# Fitting a minibinder to an iron-sulfur cluster assembly accessory protein

An exposed strand edge poses two chemical problems: its backbone needs hydrogen-bond partners, and the greasy side chains beside it need cover. This site, on an iron-sulfur cluster assembly accessory protein from Bacteroidales, presented both to an 87-residue minibinder.

Target sequence: MKLSEKAKKELTRVLDETGENANGIRIYNSQGCCGTSIQMDVASHAENGETAINIDGIDFYIENVLIETLTDVTLDHNGFGFLMNGLKKESGGCCC

Starting binder: PPPPPPRAGYPYPPNVRGKAKSKKLMKRIIKAGRRALRIIRKNKDAIPGLPVILPELNSIVLSFSIKSEKEGEKLRKEIEDIFRKAQ

The two are predicted to dock like this:
Amino acid sequence: MKLSEKAKKELTRVLDETGENANGIRIYNSQGCCGTSIQMDVASHAENGETAINIDGIDFYIENVLIETLTDVTLDHNGFGFLMNGLKKESGGCCC
Amino acid sequence: PPPPPPRAGYPYPPNVRGKAKSKKLMKRIIKAGRRALRIIRKNKDAIPGLPVILPELNSIVLSFSIKSEKEGEKLRKEIEDIFRKAQ
């Protein structure tokens, strides 16, 4: 995963506003079956099933199941939200 | 305010996905997402997560942390209506 200049700037700003409540960004999937709802939020440590990765001086705590999905993603920001460009497609079938 | 936990008693914390029916409608879904985020920010009981845009999936994900499950479900339904009406 790579960070654009805009994404890096915004993540730095978000972490500065958080103060000592969090030191990095968690990326996780909030749906367990069909569909993808990748969420981002501030975090202080990696949970079970997450891997800590430092990218451009920013700590990320990424859910293990998302690591391959995010490998080729470039994270950008459009002034409103974070864009995940280059996200790998999910398998075609429902996994329920 | 503390960050939302990844698992607040359930495997999935409250979130709403707005999925556009086509790439043409993606701009409308993003505009709806901006409106929905303002509603989340105005809710005194909710702390918004970071909005995530998934261009390859024609979708946007909004999340928030809230202590009351009842209020969280009410807010989630309000945001779902916004995305539904945008298309």

Initially, binder Pro51 and Ile53 paired with the backbone of target Phe82 and Met84, while several side chains gathered around target Phe80. Binder Asn15 and Ser63 hydrogen-bonded to target Gln39, and binder Glu56 to the backbone of target Gly86.

All structures and outcomes here were computed, and none was tested experimentally. Each variant carried substitutions in the binder and was compared with the incumbent, the best design up to that point.

## Pro6 to Asp, Arg17 to Tyr

Carrying Asp6 and Tyr17, the binder matched the incumbent in predicted binding. Position 6 made no lasting contact in either form, and position 17 gave up only a light touch on target Gly35 to Ser37, so there was apparently little to lose. Neither substitution was kept.

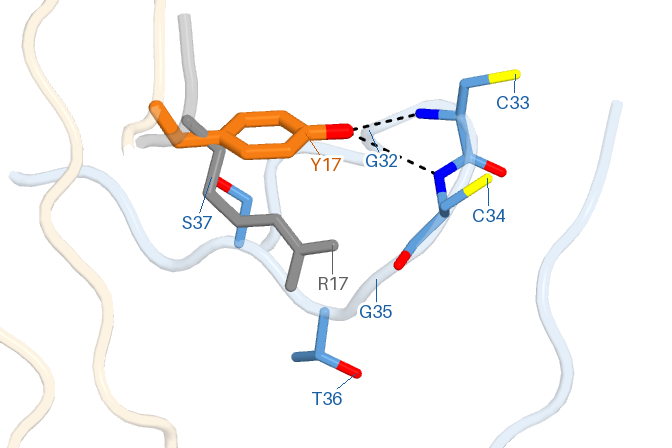
Arg17 to Tyr near target Gly35, Thr36 and Ser37, with the old side chain gray, the new one orange and target residues blue. Dashes in these pictures mark polar contacts in a single prediction; some don't hold up in repeat predictions, and the text doesn't count them.

## Pro13 to Tyr, Pro55 to Ser, Leu62 to Val

These substitutions were expected to weaken binding greatly and were discarded. The original residues had only grazed the target, and the variant could not be placed reliably, so the contacts offered no explanation.

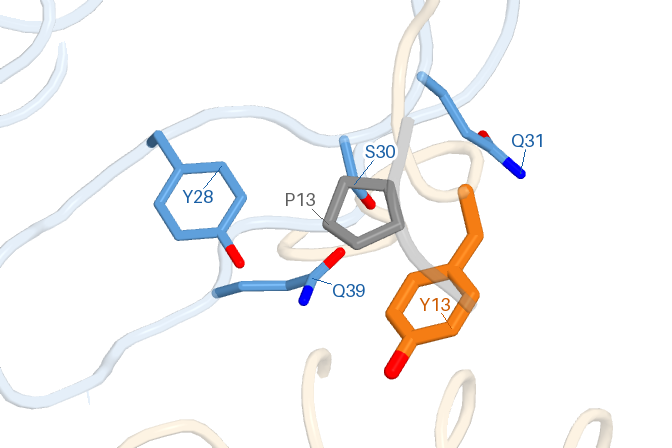
Pro13 to Tyr, overlaid on the earlier pose, near target Tyr28 and Gln39.

## Pro3 to His, Leu37 to Val, Ser63 to Met

This variant was modelled as equivalent to the incumbent, which stayed. Binder Val37 still covered target Phe80, while Met63 traded serine's hydrogen bond with target Gln39 for packing against Asp41. The binder shifted and lost its Asn15 contacts, perhaps offset by new ones from its Gly9 and Ile30.

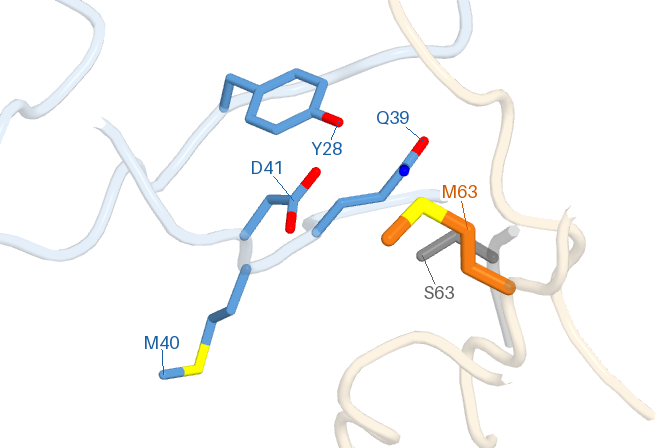
Ser63 to Met beside target Gln39 and Asp41.

## Pro5 to Tyr, Pro14 to Phe, Asp81 to Asn

With Tyr5, Phe14 and Asn81, the binder formed a stronger predicted interaction and became the incumbent. Its loop residue Tyr5 lay against target Arg26, whereas proline had made no lasting contact. Aromatic rings suit arginine's flat charged group, but the other two substitutions, though out of contact, may also have contributed.

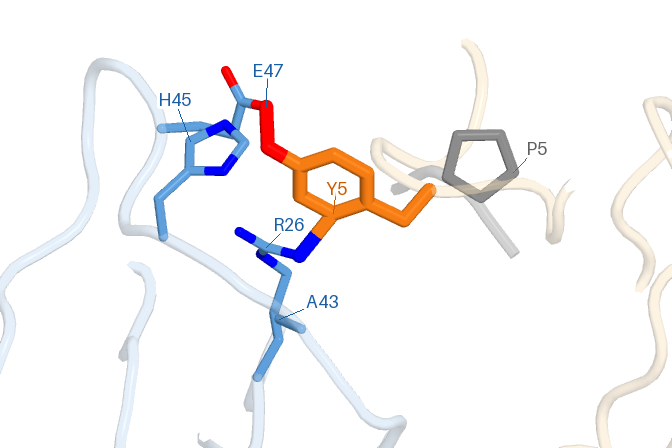
Pro5 to Tyr near target Arg26, Ala43 and His45.

## Pro4 to Asp, Arg17 to Asn, Val52 to Ser

This set was expected to leave binding about the same and was not adopted. On the binder's pairing strand, Ser52 exchanged valine's packing against target Gln39, Met40 and Met84 for a hydrogen bond to the Ile38 backbone. Binder Asn17 bonded to target Ser37, so polar gains may have balanced the lost cover.

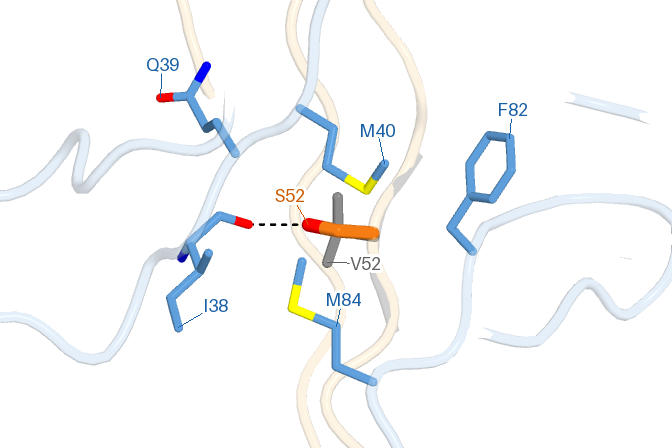
Val52 to Ser among target Ile38, Met40 and Met84.

## Arg17 to Leu, Val52 to Ile

Set against the incumbent, this variant was a comparable binder in the prediction and was passed over. Binder Ile52 met the same three target residues as valine, and Leu17 stayed marginal, so the added hydrocarbon found no new partner.

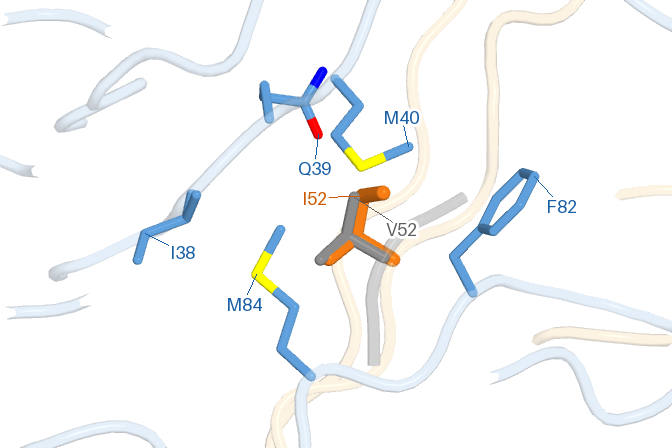
Val52 to Ile beside target Gln39, Met40 and Met84.

## Tyr5 to Phe, Glu56 to Gln, Ile60 to Leu

Carrying these substitutions, the binder roughly equalled the incumbent's computed binding and did not replace it. Binder Phe5 left target Arg26, and Leu60 still covered target Phe80. Binder Gln56 lost the Gly86 hydrogen bond and rested on target Leu87. Neither lost contact therefore seemed indispensable.

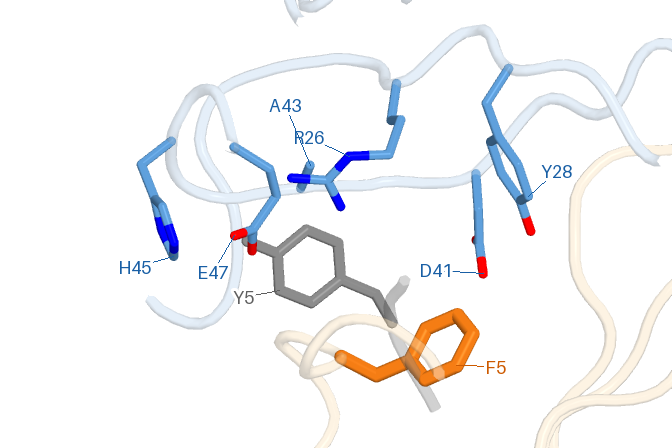
Tyr5 to Phe near target Arg26 and Tyr28.

## Pro1 to Asn, Ser63 to Pro

This pair was expected to improve binding, and both substitutions were carried forward. Binder Pro63 packed against target Gln39, which serine by then only brushed, and neighbouring Leu62 settled onto target Phe80. Proline's rigid ring may have steadied this strand. Binder Asn1 made no lasting contact, although its effect was not tested separately.

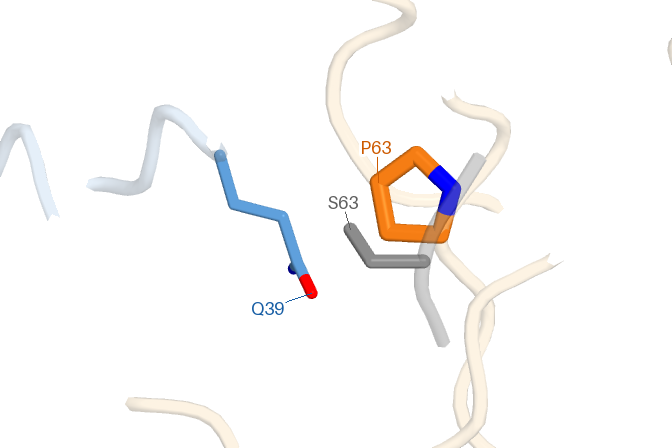
Ser63 to Pro beside target Gln39.

## Leu62 to Phe, Pro63 to Arg

The Phe62/Arg63 variant was a weaker predicted binder than the new incumbent and was dropped. Arg63 formed a salt bridge with target Asp41, but the packing of these two positions against target Phe80 and Gln39 was lost. Charges must shed water to pair, which may have made this a poor trade.

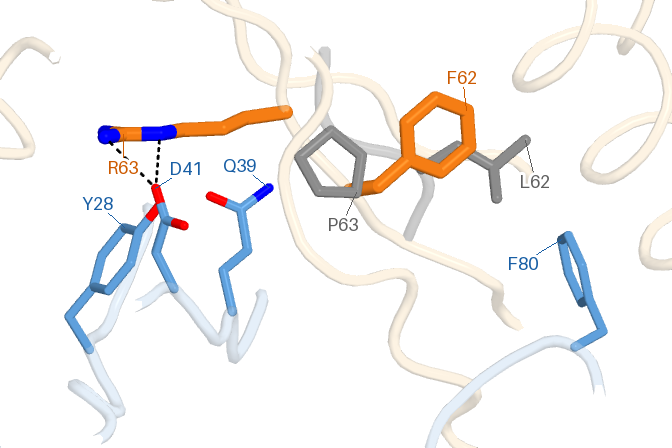
Leu62 to Phe and Pro63 to Arg near target Gln39, Asp41 and Phe80.

## Leu37 to Lys, Leu54 to Glu, Glu56 to Lys

With these charged replacements, the modelled interaction was weaker, and none was kept. Binder Lys37 largely withdrew from target Phe80, Glu54 left target Ile38 and Met84 to bond with Ser37, and Lys56 lost target Gly86. The binder shifted and broke its backbone bond to target Met84, consistent with charges being poor cover for greasy surfaces.

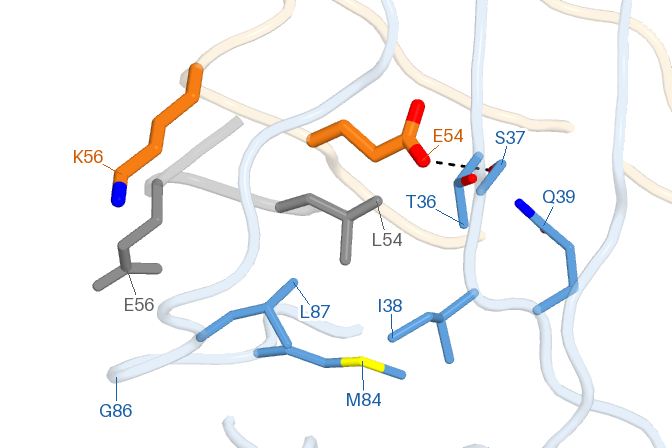
Leu54 to Glu and Glu56 to Lys near target Ser37, Met84 and Gly86.

## Ile53 to Met, Glu56 to Arg, Leu57 to Phe

These substitutions were predicted to weaken binding sharply and were rejected. Binder Met53 preserved the strand pairing, and Phe57 added contacts with target Lys89 and Glu90. Binder Arg56 bonded to the backbone of target Leu87 instead of Gly86. Reversing a charge near target lysines may have hurt, but the contacts did not explain so large a loss.

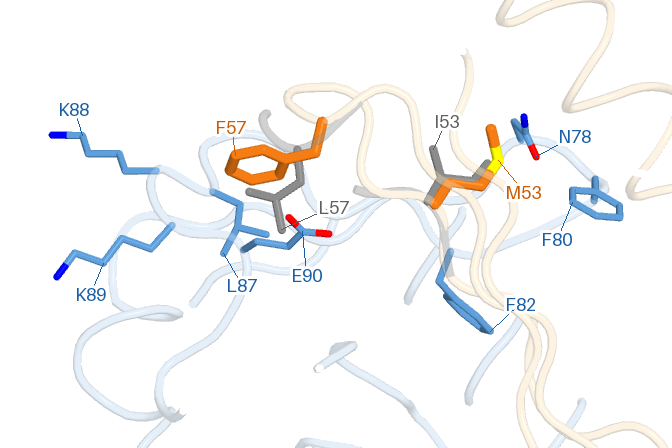
Ile53 to Met and Leu57 to Phe near target Phe80, Leu87 and Lys89.

## Ile53 to Asn, Glu56 to Val, Val61 to Met

This variant was computed to be a far weaker binder, leaving the incumbent in place. No dependable bound arrangement emerged. Binder Ile53 had covered target Phe80 and Leu83, a job ill suited to polar asparagine, but any of the substitutions could have been responsible.

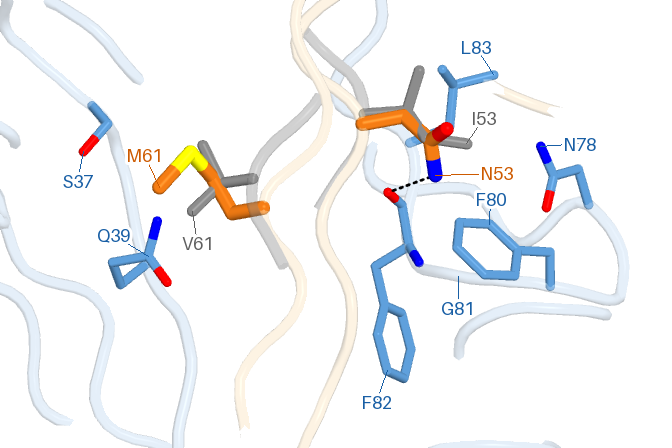
Ile53 to Asn and Val61 to Met near target Ser37, Phe80 and Leu83.

## Tyr5 to His, Glu56 to Tyr

Carrying His5 and Tyr56, the binder formed a much weaker predicted interaction and was set aside. Position 5 remained peripheral. Tyr56 gave up target Gly86 for Leu87 and Lys89, while binder Leu57 lost its hold on target Leu87, suggesting that the ring displaced its neighbour.

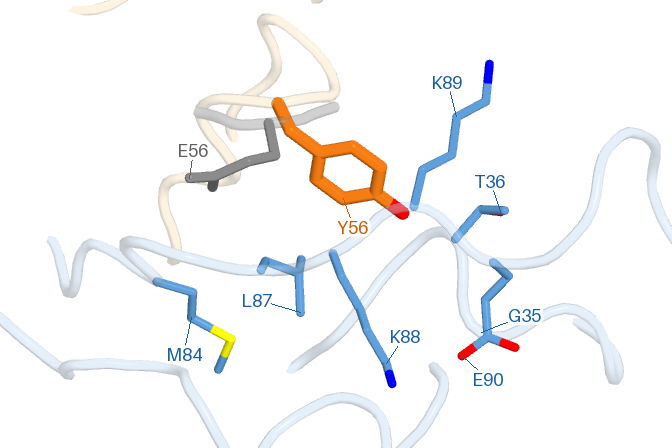
Glu56 to Tyr near target Leu87, Lys89 and Glu90.

## Leu37 to Ile, Glu56 to Tyr

This pair was also expected to weaken binding greatly and was not retained. Binder Ile37 still covered target Phe80, but Tyr56 again lost target Gly86 and took over Leu57's contact with target Leu87. The recurrence alongside a different substitution pointed to the tyrosine.

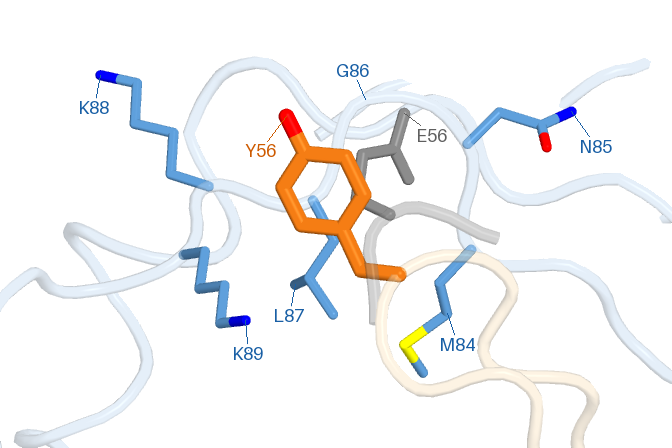
Glu56 to Tyr beside target Gly86, Leu87 and Lys88.

## Arg34 to Val, Glu56 to Leu

Against the incumbent, this variant was modelled as a far weaker binder and was discarded. It had no trustworthy placement. Neither new side chain could reproduce the earlier hydrogen bonds to the backbones of target Asn78 and Gly86, which may have contributed.

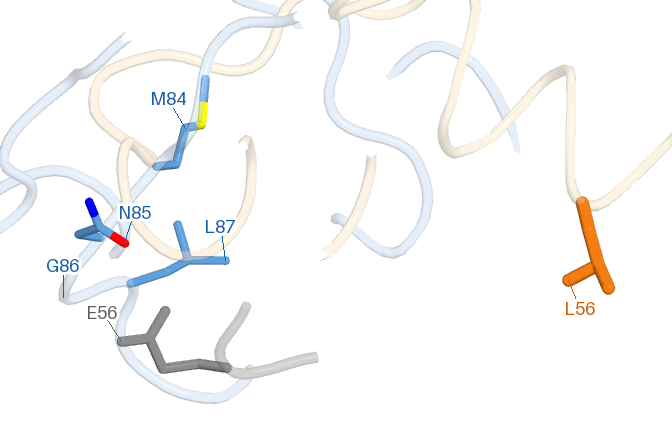
Glu56 to Leu, overlaid on the earlier pose, near target Gly86 and Leu87.

## Gly33 to Tyr, Glu56 to Gly

With Tyr33 and Gly56, the computed interaction was far weaker, so the incumbent stood. From the binder's helix, Tyr33 packed against target Phe80 and bonded to its backbone, but binder Leu37 and Pro51 lost their packing there. Gly56 had no side chain to reach target Gly86. Crowding and a looser loop were both plausible causes.

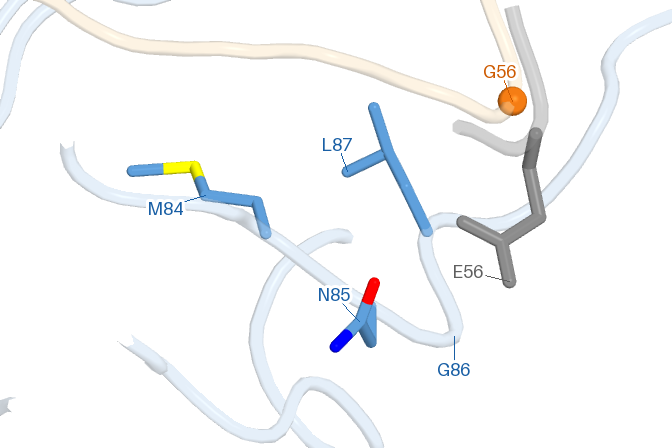
Glu56 to Gly near target Asn85, Gly86 and Leu87.

## Pro55 to Tyr, Ile60 to Leu

These substitutions were expected to leave binding essentially unchanged and were not kept. Binder Tyr55 gained packing against target Leu83, and Leu60 retained target Phe80. Lost packing at binder Val52, Ile53 and Glu56 may have cancelled the gain.

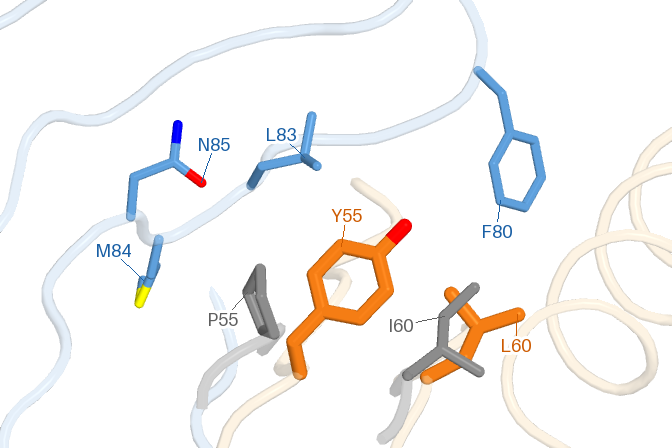
Pro55 to Tyr and Ile60 to Leu near target Phe80 and Leu83.

## The final design and the target's preferences

The best design combined Pro1 to Asn, Pro5 to Tyr, Pro14 to Phe, Ser63 to Pro and Asp81 to Asn. It was predicted to bind far better than the starting binder, with a confidently modelled interface.

Final binder: NPPPYPRAGYPYPFNVRGKAKSKKLMKRIIKAGRRALRIIRKNKDAIPGLPVILPELNSIVLPFSIKSEKEGEKLRKEIENIFRKAQ

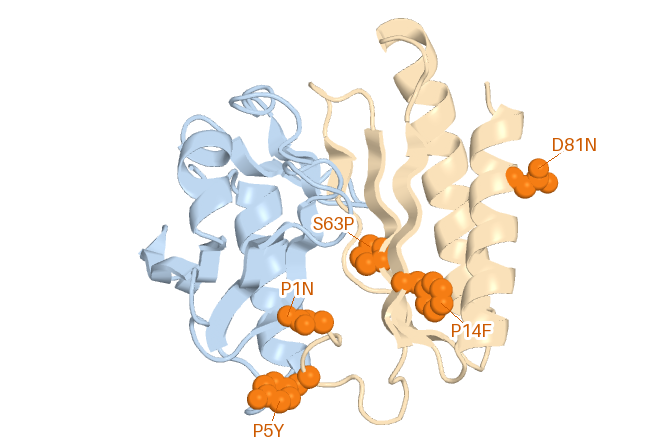
The final complex, with the target pale blue, the binder pale orange and side chains that differ from the start as orange spheres.

The predictions favored backbone pairing of binder Pro51 and Ile53 with target Phe82 and Met84, supported by hydrophobic side chains at binder positions 50, 53, 54 and 57. Target Phe80 was best served by aliphatic cover from binder positions 37, 60 and 62, alongside Arg34. Near target Gln39, the preferred design offered polar Asn15 and compact Pro63. Binder positions 17 and 52 tolerated both polar and nonpolar residues.

At binder position 56, the predictions favored glutamate or the similarly shaped, polar glutamine. Every other replacement tried there accompanied weaker predicted binding, although none was made alone. The models also argued against charges at binder positions 37 and 54, and against bulky additions that gained contacts by displacing existing packing.